Weighing side chains in a minibinder against a DUF3800 protein

The target is a bacterial DUF3800 domain-containing protein: MFLTYIGESGVTGDTVTDPAQPHQVYTGLFVHESQSISINGEFNALCRRHFGAPLGQEDAPAVMRPADVFQGLGYFSSWPRLKRNELIQDCLGIMVRRETPVVTSYINKQQFVDAKATGNNDYLAPWETPTGPLVNKFFFAVTMFLDELNMSSMSEDQIMSGAMPVTNHSLIVAQNGASMKPRFMGEFLRSDEGIDATGLIDDICFVDQENSVGSQLSNLVAYLVRRWLQNPERPHPYFDGLRDNKVIQVIYPVTV

The starting minibinder is: MAEFDFSGMSEEDKEIVKAFLKLPPPDRIPAGDERFQILYAGLKVLKKNPEKLREFVKFKKKNR

Backbone model:
């Protein structure tokens, strides 16, 4: 079973459009249950190395806010770029060494607003904010990823039966106070794309970000994807590193 | 190279499965919406036809 940790970037609340953040991004970091303890141990070890303690303890920060780490803000305002880069590289290194897949989706917020204003997109008609269609297509991408994985793992007995097995399952792990809502899962599973979905567990686990290693790593990836989307022609060595090492496996656009 | 047996399929389902069988291995990034729509449509046809799902698995094994 996978725990699929949701990360987010580009959420601007009731202000749907923001020229500085044109995209809203969802990531799902897949952590197999057999790796969960070791990944948590590696993350805590790097936090002790960089902060002297795990997150939320002693003088360590409560969370690693991706924008603060990359831009040298808040807790990291006294950190030179080289020191911040070492922390980022250590975090990304966990995902590369453990080969944790990431599935991501994104939506252009201005394109959503424009499509809603024309009234000519039946798919977008029921959604009031970009979050709805984004989450719906994110679940579709997770389902397609799981279906491909399940097909590649078919046993000889399963081949002989002619039935597609559900050998890999995913539990969605979302962050309290973020944009995920329990009703989005039910809405997806009743949709045309979700009615035949297998492997996606029909419940959502909600966690506090400060207590969730997977959520912190997933937020970091969401930030990298959003920055890449904003300026894809520029060098993105961290994003490219995750892509080239098979961590980021899916970037799924929500088209309008 | 092994050939996929399309016998008994509608013309619409043949075209869907033909496109599905031509999909390259997942290009790691970006996975375009078009790829997922082809994948989804093909899986939907195969999930409803166990004999063709077996044929697909044989096809994939022989064309590795």
């Amino acid at each position: 079973m996978f725990l699929t940790y949701i990360g987010e970037s580009g959420v601007t609340g009731d202000t749907v459009t923001d020229p500085a953040q044109p995209h809203q991004v969802y990531t799902g970091l897949f952590v197999h249950e057999s790796q969960s303890i070791s990944i948590n141990g590696e993350f805590n070890a790097l936090c002790r190395r960089h902060f002297g303690a795990p997150l939320g303890q002693e003088d360590a920060p409560a969370v690693m806010r991706p924008a603060d780490v990359f831009q040298g803000l808040g807790y990291f305002s006294s950190w030179p770029r080289l020191k911040r880069n070492e922390l980022i590289q250590d975090c990304l290194g966990i995902m590369v060494r453990r080969e944790t897949p990431v599935v991501t989706s994104y939506i252009n917020k201005q394109q959503f607003v424009d499509a809603k204003a024309t009234g000519n997109n039946d798919y977008l008609a029921p959604w009031e904010t970009p979050t709805g269609p984004l989450v719906n297509k994110f679940f579709f991408a997770v389902t397609m990823f799981l279906d491909e994985l399940n097909m590649s793992s078919m046993s000889e007995d399963q081949i002989m039966s002619g039935a597609m097995p559900v050998t890999n399952h995913s539990l969605i792990v979302a962050q309290n106070g973020a944009s995920m809502k329990p009703r989005f899962m039910g809405e997806f599973l009743r949709s045309d794309e979700g009615i035949d979905a297998t492997g996606l567990i029909d419940d959502i686990c909600f966690v506090d970000q400060e207590n969730s290693v997977g959520s912190q790593l997933s937020n970091l990836v969401a930030y990298l994807v959003r920055r890449w989307l904003q300026n894809p022609e520029r060098p993105h060595p961290y994003f490219d590193g995750l892509r080239d090492n098979k961590v980021i496996q899916v970037i799924y656009p929500v088209t309008v | 190279m092994a050939e996929f047996d399309f016998s008994g399929m509608s013309e619409e389902d043949k075209e869907i499965v033909k496109a599905f069988l031509k999909l390259p291995p997942p290009d790691r990034i970006p996975a375009g919406d078009e790829r997922f729509q082809i994948l989804y449509a093909g899986l939907k046809v195969l999930k409803k036809n166990p004999e063709k799902l077996r044929e697909f698995v044989k096809f994939k094994k022989k064309n590795r």

All structures here are computed, and the effect of each swap is inferred from those predictions rather than measured.

Problem: How does the starting binder respond to L to F at position 39 and Y to H at position 40?

Solution: The pair is predicted to impair binding, so the start remains the parent sequence. Both swaps lie in the second helix, but neither design is placed reliably on the target, so contacts offer no explanation.

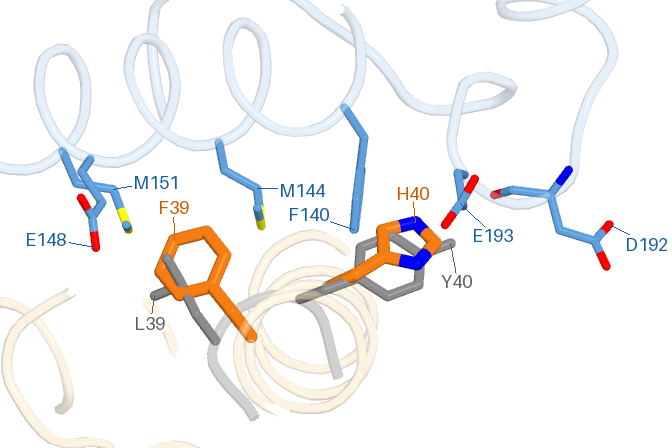
L39F and Y40H near target F140, M144 and E193, with old side chains gray, new ones orange and target residues blue. These views use one predicted model apiece and draw its polar contacts as dashes; the text counts only contacts that most of the models share.

Problem: What about R to D at position 54, in the third helix?

Solution: This candidate underperforms in silico and is dropped. The swap reverses a charge, but with the binder's placement still uncertain, the cause is unknown.

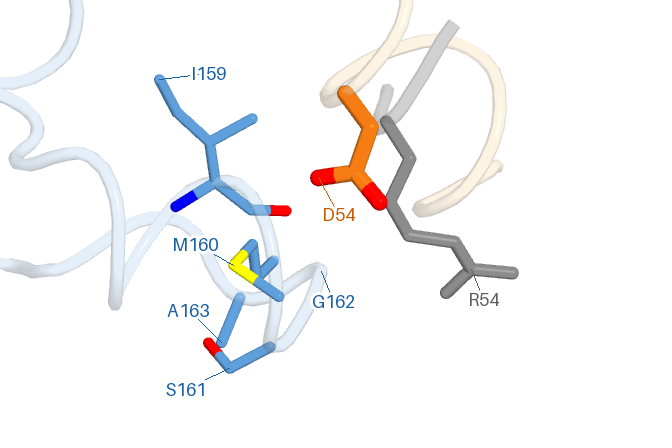
R54D beside target I159, M160 and G162.

Problem: What follows from P to I at position 30 and L to M at position 39?

Solution: The modelled interaction gets stronger, making this the parent sequence. The binder now has a credible placement, with I30 on its strand against target W228 and I251, and its M39 against target M144. Both are hydrophobic matches, and removing proline may suit the strand, though their contributions cannot be separated here.

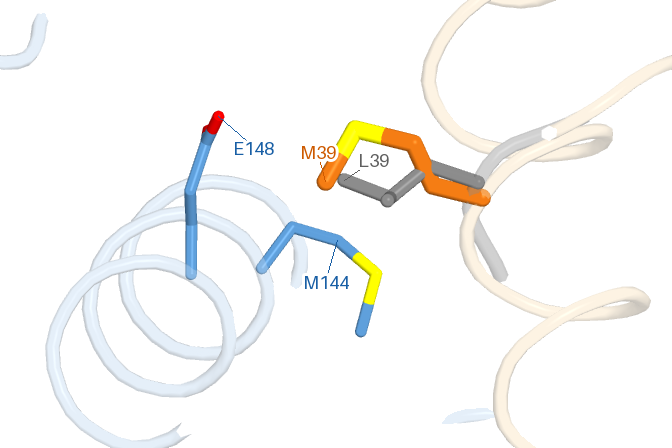
L39M near target M144 and E148.

Problem: How does a candidate fare with P to M at position 26 and L to F at position 43?

Solution: It is expected to enhance affinity greatly, and both swaps carry forward. In a binder loop, P26 meets only target E148, whereas M26 also reaches F145 and V250. On the second helix, F43 keeps leucine's contacts with target D147 and M151 and adds M164. Binder R28 and I29 also gain backbone hydrogen bonds to target Q249. Broader nonpolar contact and backbone pairing plausibly work together.

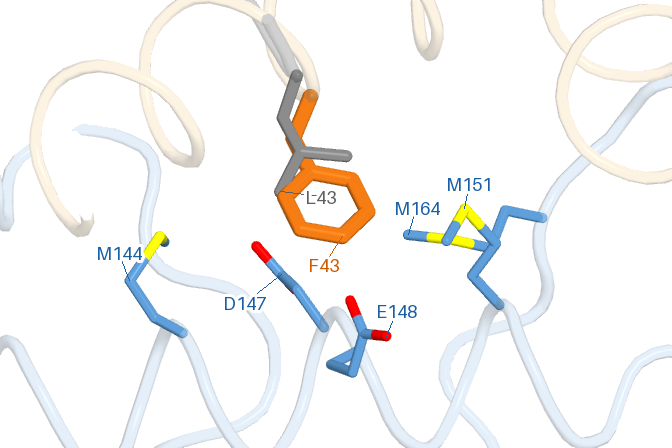
L43F among target D147, M151 and M164.

Problem: What happens with F to L at position 43 and R to K at position 54?

Solution: The predicted effect is strongly negative, and the parent sequence stands. Binder L43 retains target D147 but loses M151 and M164. Binder K54 preserves arginine's contacts with target I159 and M160, so the missing ring is the likelier cause.

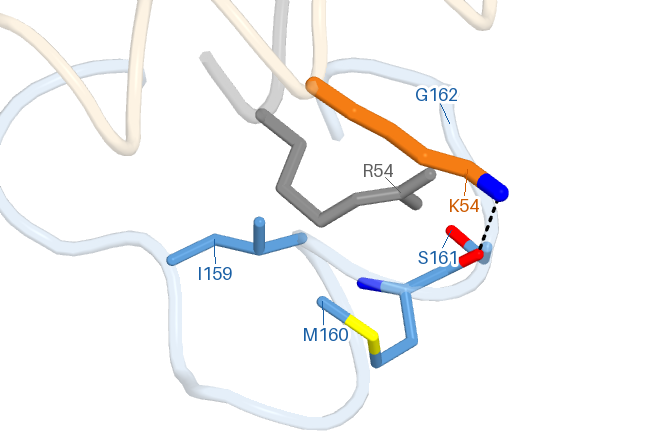
R54K beside target I159, M160 and G162.

Problem: Where do G to I at position 32 and K to V at position 58 lead?

Solution: The modelled interaction gets much weaker, so neither is kept. Binder loop residue 32 only grazes target Y252 and P253 either way, while the shorter V58 nearly loses target I159. Binder R28 also lets go of target R243, K246 and Q249. The loop may need glycine's flexibility, but either swap could be responsible.

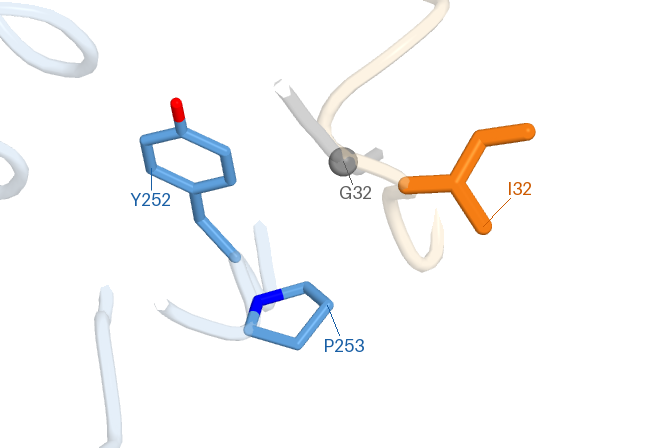
G32I near target Y252 and P253.

Problem: What is the effect of I to V at position 29 with L to Y at position 53?

Solution: The pair is predicted to improve binding and enters the parent sequence. On the third helix, L53 touches target A163 and M164, whereas Y53 lies against M151, M154, M164 and P165. On the binder's strand, V29 lacks isoleucine's backbone hydrogen bonds to target Q249 and I251. Contact thus grows around the target's methionines and shrinks along the strand, leaving it unclear which swap helps.

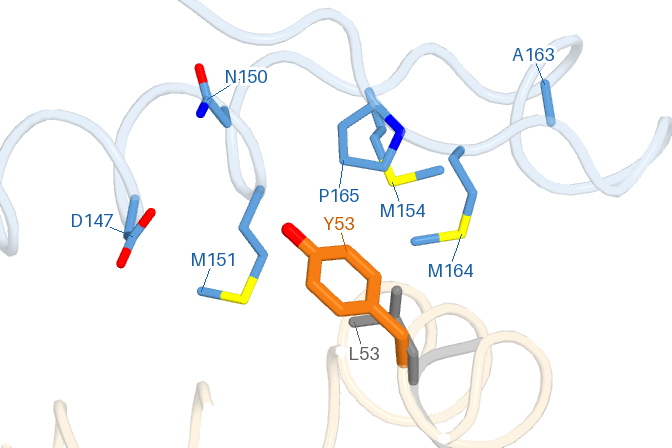
L53Y among target M151, M154, M164 and P165.

Problem: Does M to L at position 39 matter by itself?

Solution: It is expected to reduce affinity, so methionine stays. Both side chains touch target M144, so the contacts do not explain the difference. Perhaps flexible, unbranched methionine fits that surface more closely.

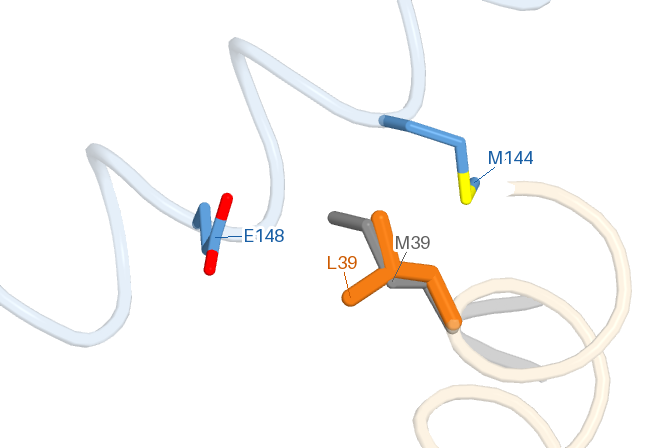
M39L near target M144 and E148.

Problem: How do F to Y at position 20 and D to L at position 27 compare with the parent sequence?

Solution: The candidate underperforms badly in silico and is discarded. On the first helix, F20 brushes target M151, while Y20 hydrogen-bonds to target E148. In the binder's loop, L27 gives up a salt bridge to target K246 and only skims Q249 and V250. A partly buried hydroxyl or a poorly packed leucine could each be costly.

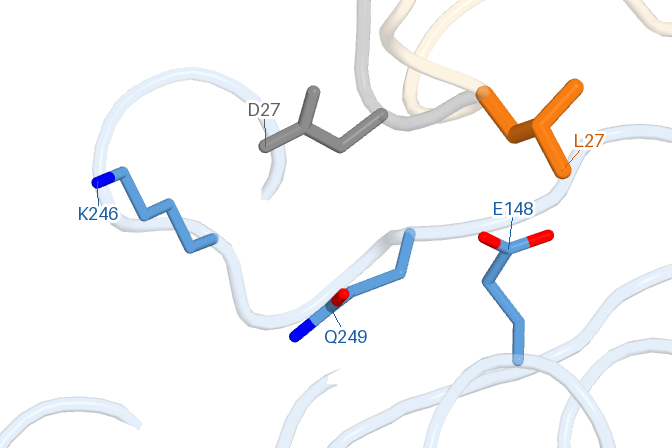
D27L near target K246 and Q249.

Problem: What does R to Y at position 35, in the second helix, do?

Solution: The predicted effect is positive, and Y35 is carried forward. Neither residue holds a steady contact with the target. Binder I30 picks up contact with target W228, so the benefit may be indirect, perhaps through how the strand sits.

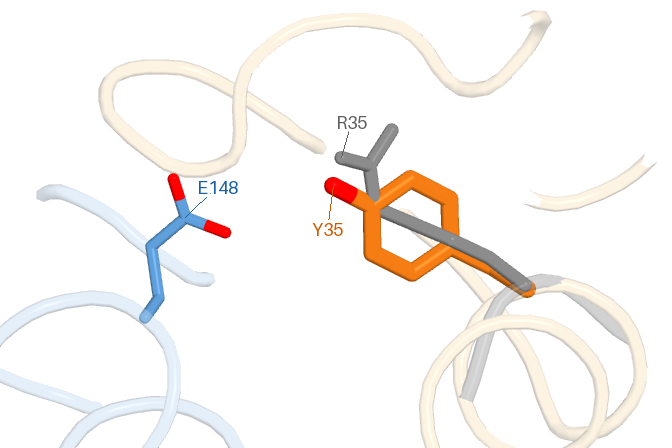
R35Y with target E148.

Problem: What comes of D to S at position 27 and R to E at position 54?

Solution: Predicted binding is about the same, and the parent sequence is retained. Binder S27 trades the salt bridge with target K246 for backbone hydrogen bonds to R243 and Q249. Binder E54 still touches target I159 but loses G162. Either the lost contacts matter little or the new ones compensate.

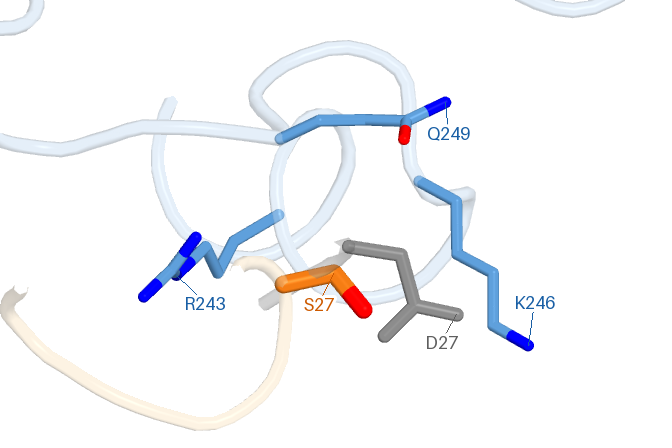
D27S near target R243, K246 and Q249.

Problem: How about D to E at position 33 with Y to L at position 53?

Solution: The modelled interaction holds roughly steady, and neither swap is adopted. On the second helix, E33 keeps aspartate's salt bridge to target K137 and hydrogen bond to Y252, though it nears the like-charged E193. Binder L53 retreats to target A163 and M164, while binder F43 and K47 gain contact with M164, possibly making up for the ring.

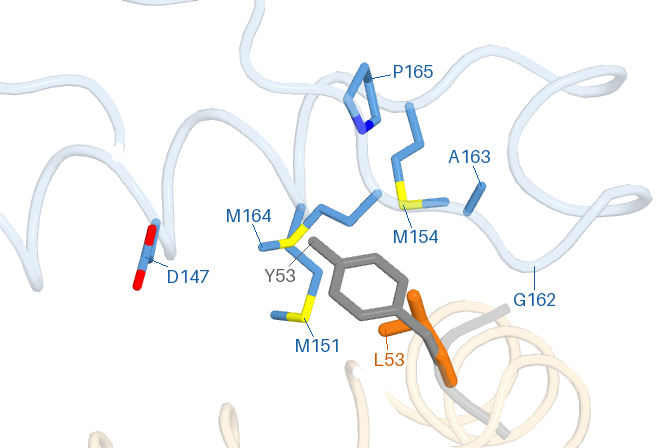
Y53L among target M151, M154, A163 and M164.

Problem: And if D to E at position 33 comes with R to K at position 54?

Solution: The predicted effect is about neutral, leaving the parent sequence in place. Binder E33 again holds target K137 and Y252, and binder K54 keeps target I159 while losing G162. Arginine's hydrogen bond to that glycine's backbone appears dispensable.

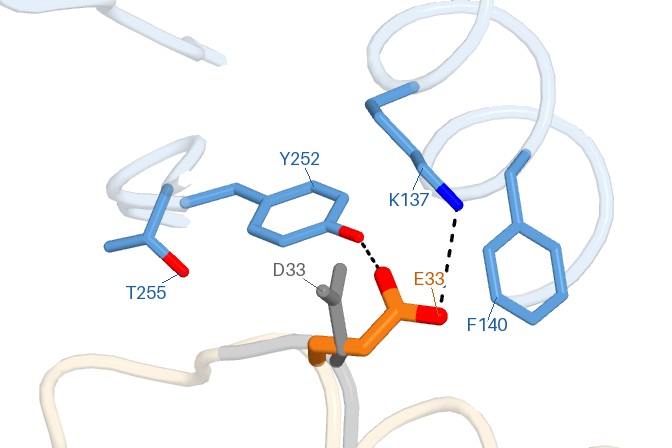
D33E near target K137 and Y252.

Problem: What results from V to I at position 29 and Y to F at position 53?

Solution: Expected affinity hardly moves, so the parent sequence stays. The backbone of binder I29 hydrogen-bonds to target R243. Binder F53 still covers target M151, M154 and M164, exchanging P165 for A163, which suggests that tyrosine's hydroxyl adds little.

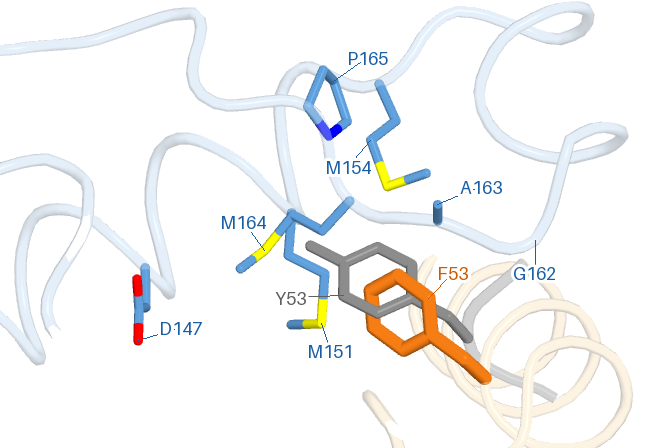
Y53F among target M151, M154 and M164.

Problem: How does the binder take D to Y at position 33 and F to M at position 56?

Solution: The pair is predicted to impair binding severely and is set aside. Binder Y33 loses the salt bridge to target K137 and the hydrogen bond to Y252. On the third helix, M56 loses phenylalanine's contact with target M151. The binder shifts, parting its Y40, F43 and Y53 from target E193, E148 and M151, respectively. Either swap may have removed an anchor.

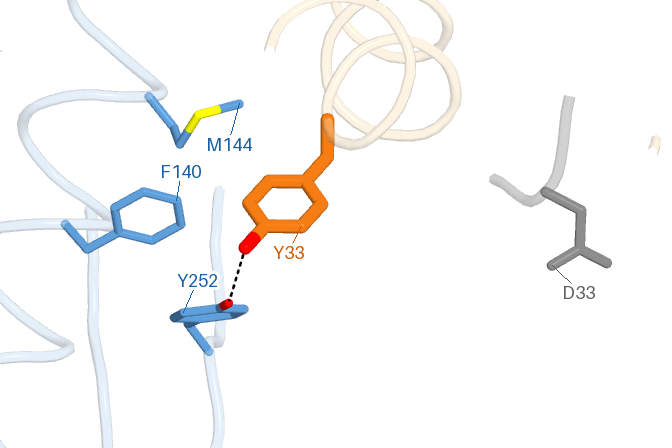
D33Y near target F140, M144 and Y252, with the old binder overlaid on the new pose.

Problem: What do F to H at position 43 and K to W at position 58 bring?

Solution: The candidate roughly ties with the parent sequence in silico and is not kept. Binder H43 preserves the ring's contacts with target D147, E148 and M151 and adds a hydrogen bond to E148. Binder W58 extends beyond target I159 to E156 and M160. Extra contacts need not strengthen predicted binding.

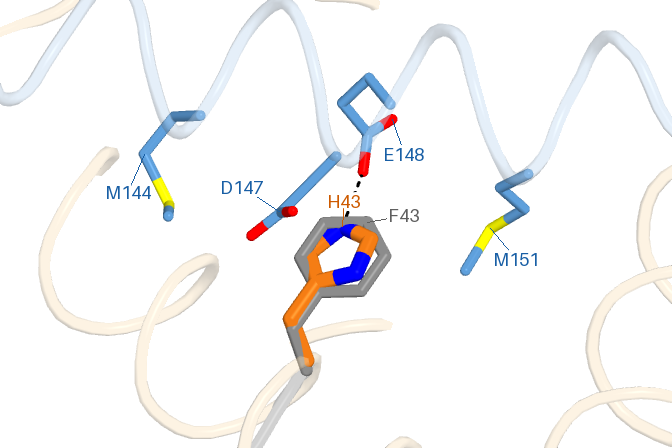
F43H among target D147, E148 and M151.

The best design overall, which far outperforms the start in silico, carries M26, V29, I30, Y35, M39, F43 and Y53: MAEFDFSGMSEEDKEIVKAFLKLPPMDRVIAGDEYFQIMYAGFKVLKKNPEKYREFVKFKKKNR

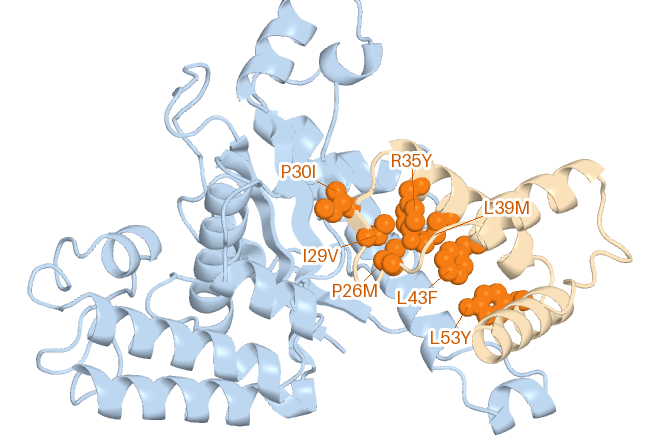
The final complex, with the target pale blue, the binder pale orange and side chains that differ from the start as orange spheres.

The predictions favor broad hydrophobic coverage of this target. Binder M26, F36, M39 and Y40 gather around target M144, and at position 39 methionine is preferred to leucine. Binder I30 meets target W228 and I251, while binder A31 pairs with the I251 backbone. A ring seems to suit position 43, against target M151. The third helix covers target M151, M154, I159 and M164, with tyrosine, phenylalanine or leucine workable at position 53. Tyrosine is preferred to arginine at position 35, despite making no steady contact.

Around this core, the predictions favor an acid at binder position 33, facing target K137 and Y252. Binder K44 and K47 form salt bridges to target D196 and D147, though neither is varied, and positions 27 and 54 allow some latitude. The changes to avoid, each seen only alongside another swap, are leucine at 43, tyrosine at 33 with methionine at 56, isoleucine at 32 with valine at 58, and tyrosine at 20 with leucine at 27.